The target was the sporulation protein YabP from Oscillospiraceae.

Target sequence: MEEEKRHFITMENREKLTITEVEDVESFDEEKVVVYTSMGTMTVIGSEFRIHKLNVEDGQLVIEGEIDEIKYSQTRETSNQGGFFSRLFQ

Starting nanobody, numbered sequentially like the target: QVQLVESGGGLVQAGGSLRLSCAASGITVSDAIMAWYRQDPGKQRALVARILIFGGTKYDDSVKGRFTISRDNAKNTVHLQMNSLKPEDTAVYYCNAFSLRTLRDYWGQGTQVTVSS

All structures and binding effects described here were predicted by computation, and none was measured at the bench.

## Mutant 1: R50N/L52Q/L103H

In the starting nanobody, R50 of CDR2 formed a salt bridge with target E26, L52 lay against target D24 and E26, and L103 of CDR3 rested on target F28, D29 and E30. The predicted effect of R50N/L52Q/L103H was much weaker binding. No reliable complex emerged. Losing a charge pair and two nonpolar contacts together may have been too much, but their costs could not be separated.

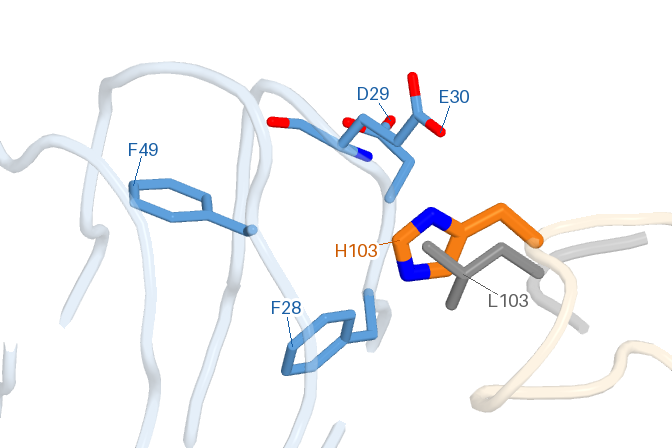
L103H overlaid on the parent's pose near target F28, D29 and E30, with the old side chain gray, the new one orange and target residues blue. Here and below, any dashes link polar atoms that lie close in one sampled model; the discussion ignores those that don't recur across predictions.

## Mutant 2: K58H/L100I

K58 in CDR2 had no stable partner, while L100 in CDR3 contacted target F28 and I51. With K58H/L100I, predicted binding went up, and this became the parent sequence. The nanobody shifted: H58 grazed target Q81, I100 kept the I51 contact, and binder R50 gained a hydrogen bond to the target's E26 backbone. Better seating of CDR2 may explain the gain, though neither mutation was tested alone.

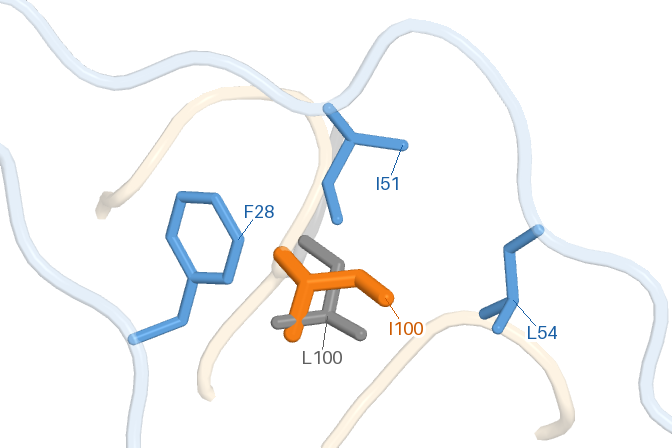
L100I beside target F28, I51 and L54, with the old binder overlaid on the new pose.

## Mutant 3: R101F

R101 in CDR3 only brushed target I51 and L54. The R101F mutant was expected to bind about as avidly as the parent sequence, which was retained. The new ring packed against I51 and the pose moved. Phenylalanine suits such a nonpolar patch, but the added contact brought no clear benefit.

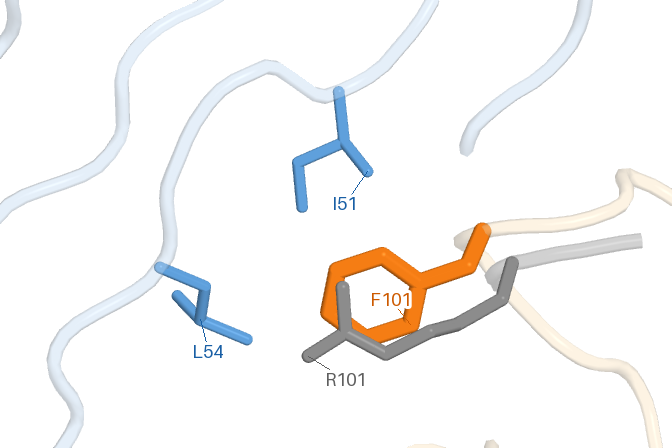
R101F beside target I51 and L54.

## Mutant 4: F54N

F54 in CDR2 nestled among target V22, E23, D24, L54 and V56, and its backbone hydrogen-bonded to D24. The computed result of F54N was a large loss of binding, with no dependable pose. This single change pointed to F54 as an anchor, since a small polar amide would poorly replace a ring among valine and leucine side chains.

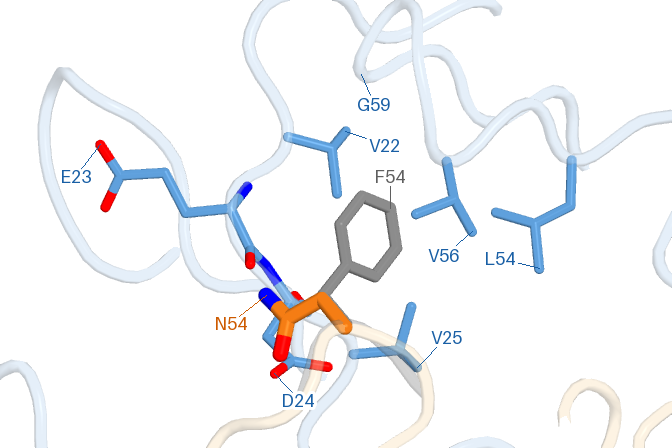
F54N overlaid on the parent's pose, with target V22, E23, D24, L54 and V56.

## Mutant 5: F54W/F98L/D105Q

This mutant changed the F54 anchor along with two CDR3 residues: F98, which contacted target F28 and R87, and D105, which skimmed R87. Predicted binding stayed roughly put, and the parent sequence stood.

In a shifted pose, W54 kept the backbone bond to target D24, packed against V22 through V25, K53 and G59, and hydrogen-bonded to the V56 backbone. L98 held on to target F28, while Q105 had no steady partner. In CDR1, binder S30 and D31 engaged target K53, and I33 reached F28. The site seemed to accept another large aromatic, although gains and losses may have cancelled.

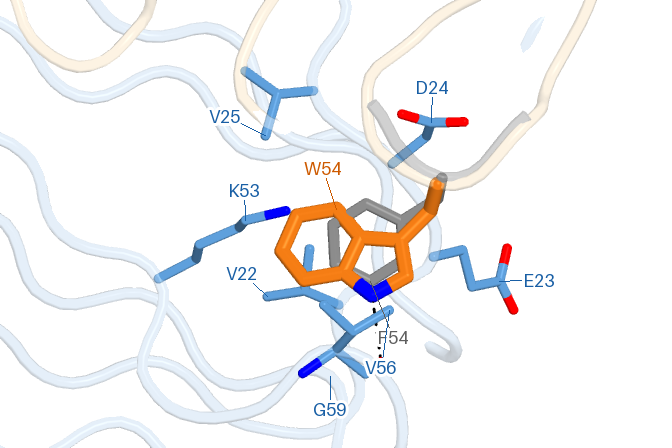
F54W among target V22, E23, D24, V25, K53, V56 and G59.

## Mutant 6: F98Y

Binder F98 sat against target F28 and R87, and F98Y added just a hydroxyl to its ring. This mutant was expected to bind more avidly than the parent sequence, and replaced it. Y98 still packed on F28 and now hydrogen-bonded to its backbone, while binder I100 also came into contact with F28. The hydroxyl probably secured a ring that was already well placed.

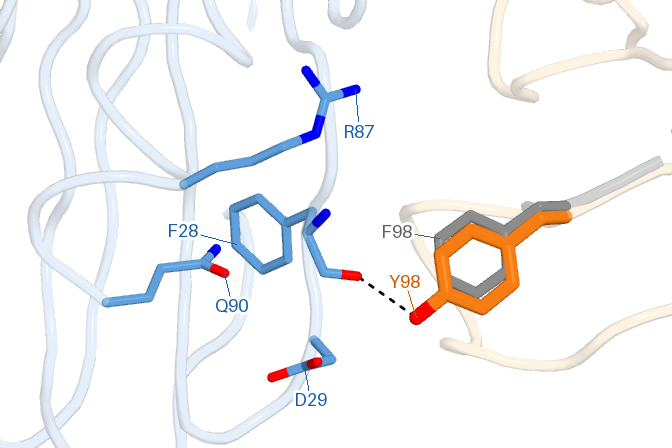
F98Y with target F28, D29 and R87.

## Mutant 7: I33T/L52T/Y98T

I33 in CDR1 lightly touched target V25, E26 and S27, L52 lay on D24 and E26, and Y98 held F28 by packing and a hydrogen bond. The predicted effect of putting threonine at all three was far weaker binding.

T33 had no stable contact, T52 kept only D24, and T98 touched F28 without the hydrogen bond. The nanobody moved, with S30 and I53 engaging target K53, but binder R50 lost its bond to the E26 backbone, I53 its bond to D24, and F54 its contact with E23. The smaller side chains together seemed to loosen the hold on this strand.

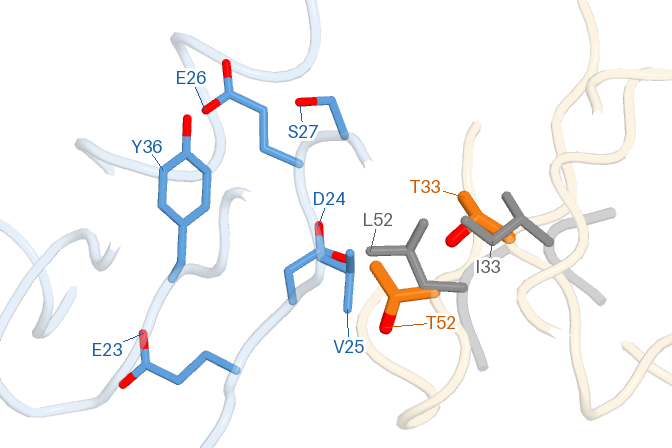
L52T and I33T beside target E23 through S27 and Y36.

## Mutant 8: I53P/F54R/G55Y

Binder I53, F54 and G55 all made backbone hydrogen bonds to target D24, with F54 also supplying the anchoring ring. With I53P/F54R/G55Y, predicted binding fell sharply and no convincing complex formed. Each change was a plausible culprit: proline lacks a backbone NH, arginine brings charge to a largely nonpolar site, and tyrosine restricts a turn more than glycine does.

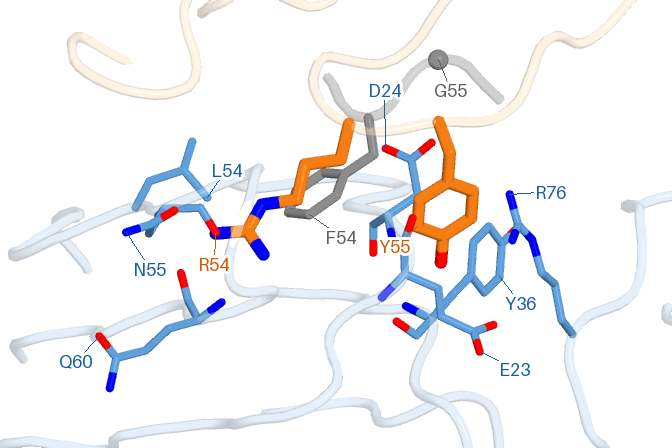
F54R and G55Y overlaid on the parent's pose near target E23, D24, L54 and N55.

## Mutant 9: I53L/L103G

Binder I53 bonded to target D24 through its backbone, and L103 covered F28, E30 and the target's own R50. The I53L/L103G mutant was expected to bind far less avidly than the parent sequence. L53 kept the bond and added contact with target V25, but G103 had no steady contact, the pose shifted, and binder I100 came off F28. Stripping nonpolar cover from F28 was the likelier cause, though it was not isolated.

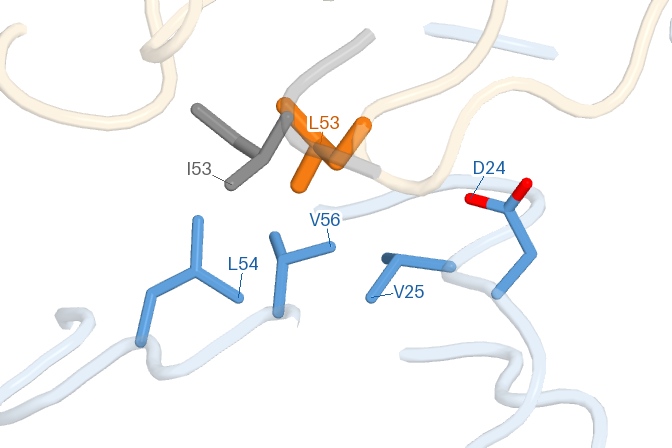
I53L beside target D24, V25, L54 and V56.

## Mutant 10: R50I/G55K/L103V

Binder R50 held target E26 by a salt bridge and a bond to its backbone, G55 bonded to D24, and L103 lay on the F28 patch. The modelled consequence of R50I/G55K/L103V was much weaker binding. I50 touched target F85 instead of E26, and K55 barely reached D24, whereas V103 still packed on F28, D29 and E30. The lost polar contacts of CDR2 therefore looked the more probable explanation.

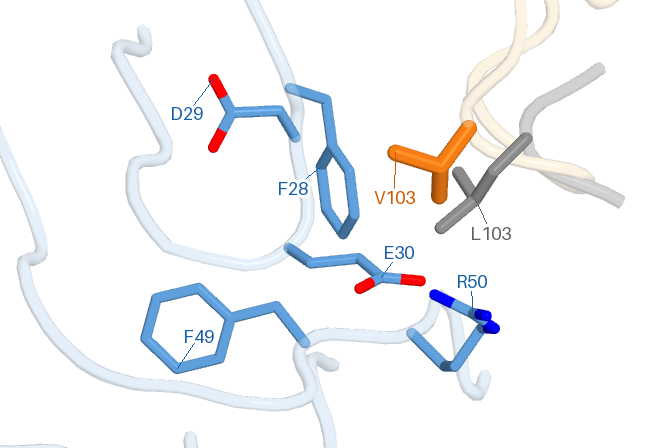
L103V beside target F28, D29, E30, F49 and R50.

## Mutant 11: G55A/Y98F/L103R

Here the mutations fell on binder G55, bonded to target D24, and on Y98 and L103, both resting on F28. Predicted binding dropped steeply. A55 kept its backbone bond, and R103 packed on F28, D29 and E30 while bonding to the target's F49 backbone. F98, however, lost the hydrogen bond and scarcely touched F28. That agreed with mutant 6, although strain at 55 or the charge at 103 could also have contributed.

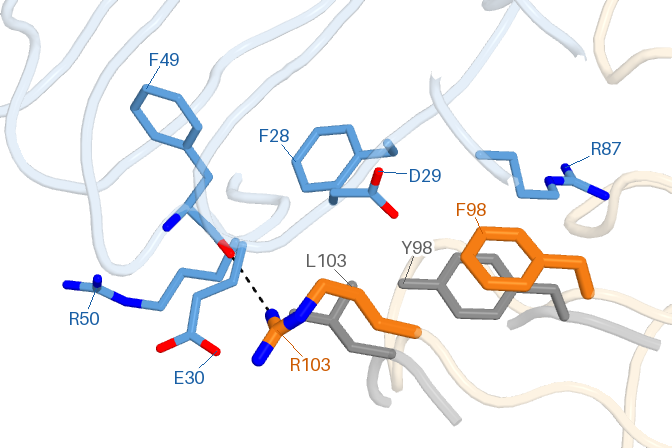
L103R and Y98F near target F28, D29, E30, F49, R50 and R87.

## Mutant 12: I53R/F54S/L103Y

Binder I53 and F54 gripped the target around D24, and L103 covered F28 and its neighbours. The I53R/F54S/L103Y mutant was expected to bind much less avidly than the parent sequence, and it found no reliable pose. Given F54N, losing the ring could have sufficed, so little was learned about the other two mutations.

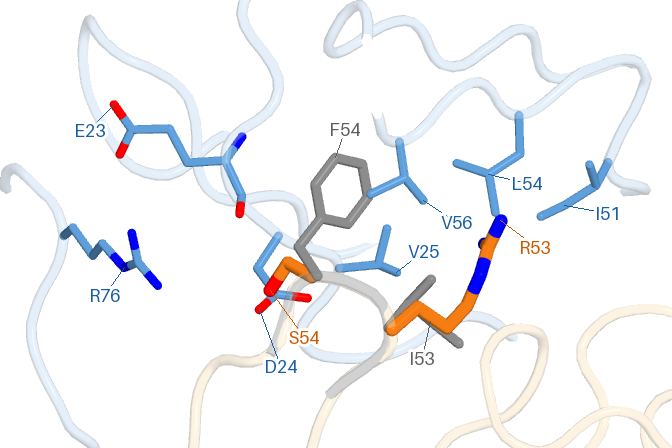
F54S and I53R overlaid on the parent's pose near target E23, D24, V25, L54 and V56.

## Mutant 13: L52A/F54D/G55S

Binder L52 lay on target D24 and E26, while F54 and G55 bonded to D24. The computed effect of L52A/F54D/G55S was a severe weakening of binding, again without a trustworthy complex. Aspartate removed the anchor and would have placed negative charge beside target E23 and D24, while alanine offered less packing surface.

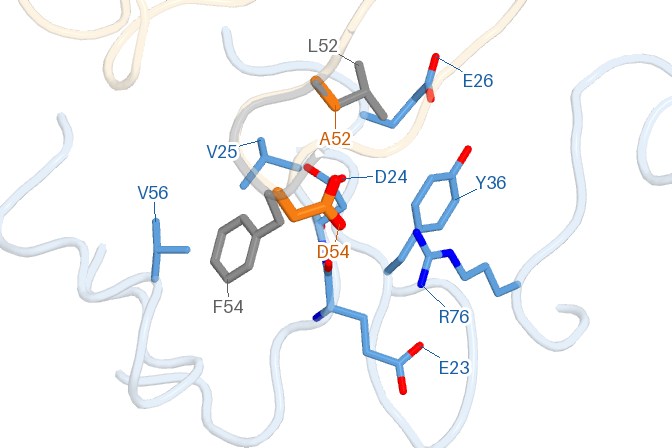
F54D and L52A overlaid on the parent's pose near target E23 through E26 and V56.

## Mutant 14: I53V/G56T/R101F

Binder I53 and G56 met target D24 through backbone hydrogen bonds, and R101 brushed I51 and L54. With I53V/G56T/R101F, predicted binding rose, and this became the parent sequence.

Both backbone bonds survived, and T56 added packing and a further hydrogen bond to D24. F101 lay on target I51 and L54, and binder H58 now packed against and bonded to target Y36. Since R101F alone had made little difference in an earlier parent, T56 was an attractive explanation, but the three mutations may have worked together.

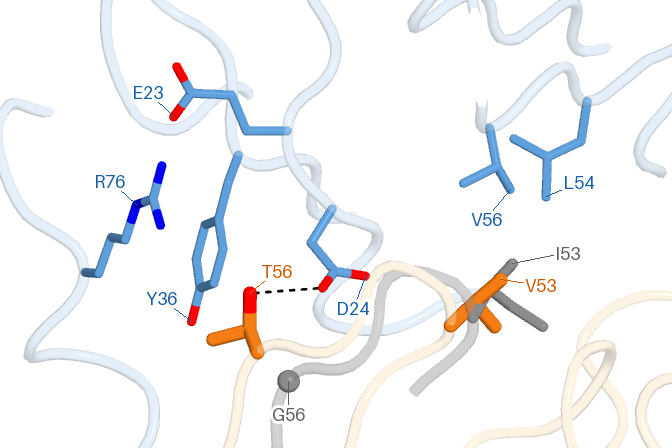
G56T and I53V near target E23, D24, Y36, L54 and V56.

## Mutant 15: R50E/Y59W/I100G

Binder R50 paired with target E26 but also lay near the like charge of R87. Y59 in CDR2 had no steady partner, and I100 contacted target F28 and I51. The R50E/Y59W/I100G mutant was expected to bind far less avidly than the parent sequence.

E50 formed a salt bridge with target R87 and bonded to the F84 backbone, W59 grazed N80, and G100 made a backbone bond with I51. Binder Y37, V53 and F54 also gained contacts, but H58 left target Y36. Apparently the new interactions could not replace those lost at E26, Y36 and the F28 patch.

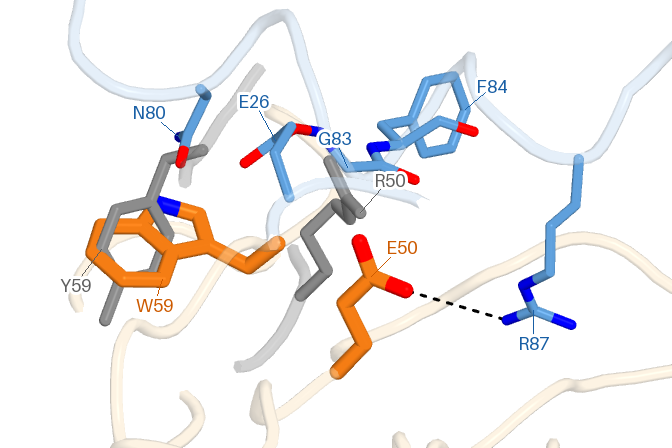
R50E and Y59W near target E26, N80, F84 and R87.

## Mutant 16: L52V

Binder L52 now packed only against target D24. The predicted effect of L52V was weaker binding, so the parent sequence was kept. V52 touched more of the target, spanning D24, V25 and E26, but binder H58 swapped its packing and hydrogen bond from Y36 to E26. Leucine may have helped hold H58 in the more useful position.

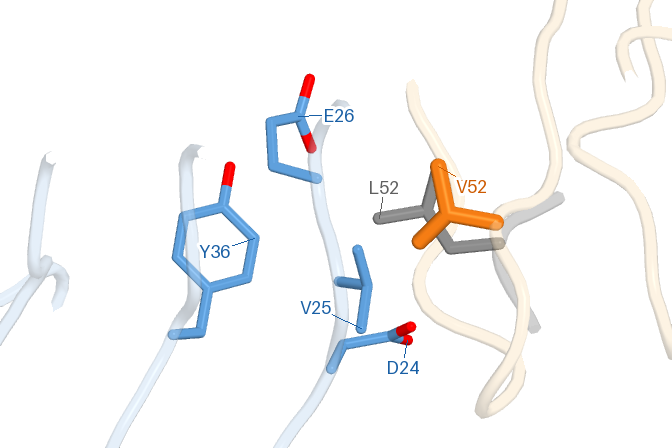
L52V beside target D24, V25, E26 and Y36.

## What the target wanted

The best design was mutant 14, carrying I53V/G56T/K58H/F98Y/L100I/R101F. It was predicted to bind far better than the starting nanobody, with a confidently modelled interface.

Final sequence: QVQLVESGGGLVQAGGSLRLSCAASGITVSDAIMAWYRQDPGKQRALVARILVFGTTHYDDSVKGRFTISRDNAKNTVHLQMNSLKPEDTAVYYCNAYSIFTLRDYWGQGTQVTVSS

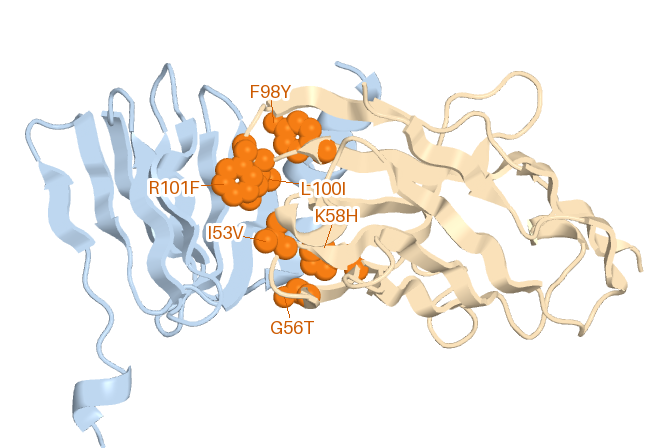
The final complex, with the target pale blue, the binder pale orange and side chains that differ from the start as orange spheres.

The predictions favored a CDR2 turn whose backbone, from 53 to 56, hydrogen-bonded to target D24, with a large aromatic at 54 against target V22, L54 and V56. Around it they favored arginine at 50 for target E26, leucine at 52, glycine at 55, threonine at 56, and histidine at 58 against target Y36. In CDR3 they favored tyrosine at 98, bonded to the target's F28 backbone, and nonpolar side chains at 100 and 103 covering F28 and I51, with phenylalanine accepted at 101.

The clearest things to avoid were a small polar residue at 54 and shortening L52 to valine. Replacing binder R50, G55 or L103 always accompanied a large predicted loss, but only in combination with other mutations, so those preferences were less certain.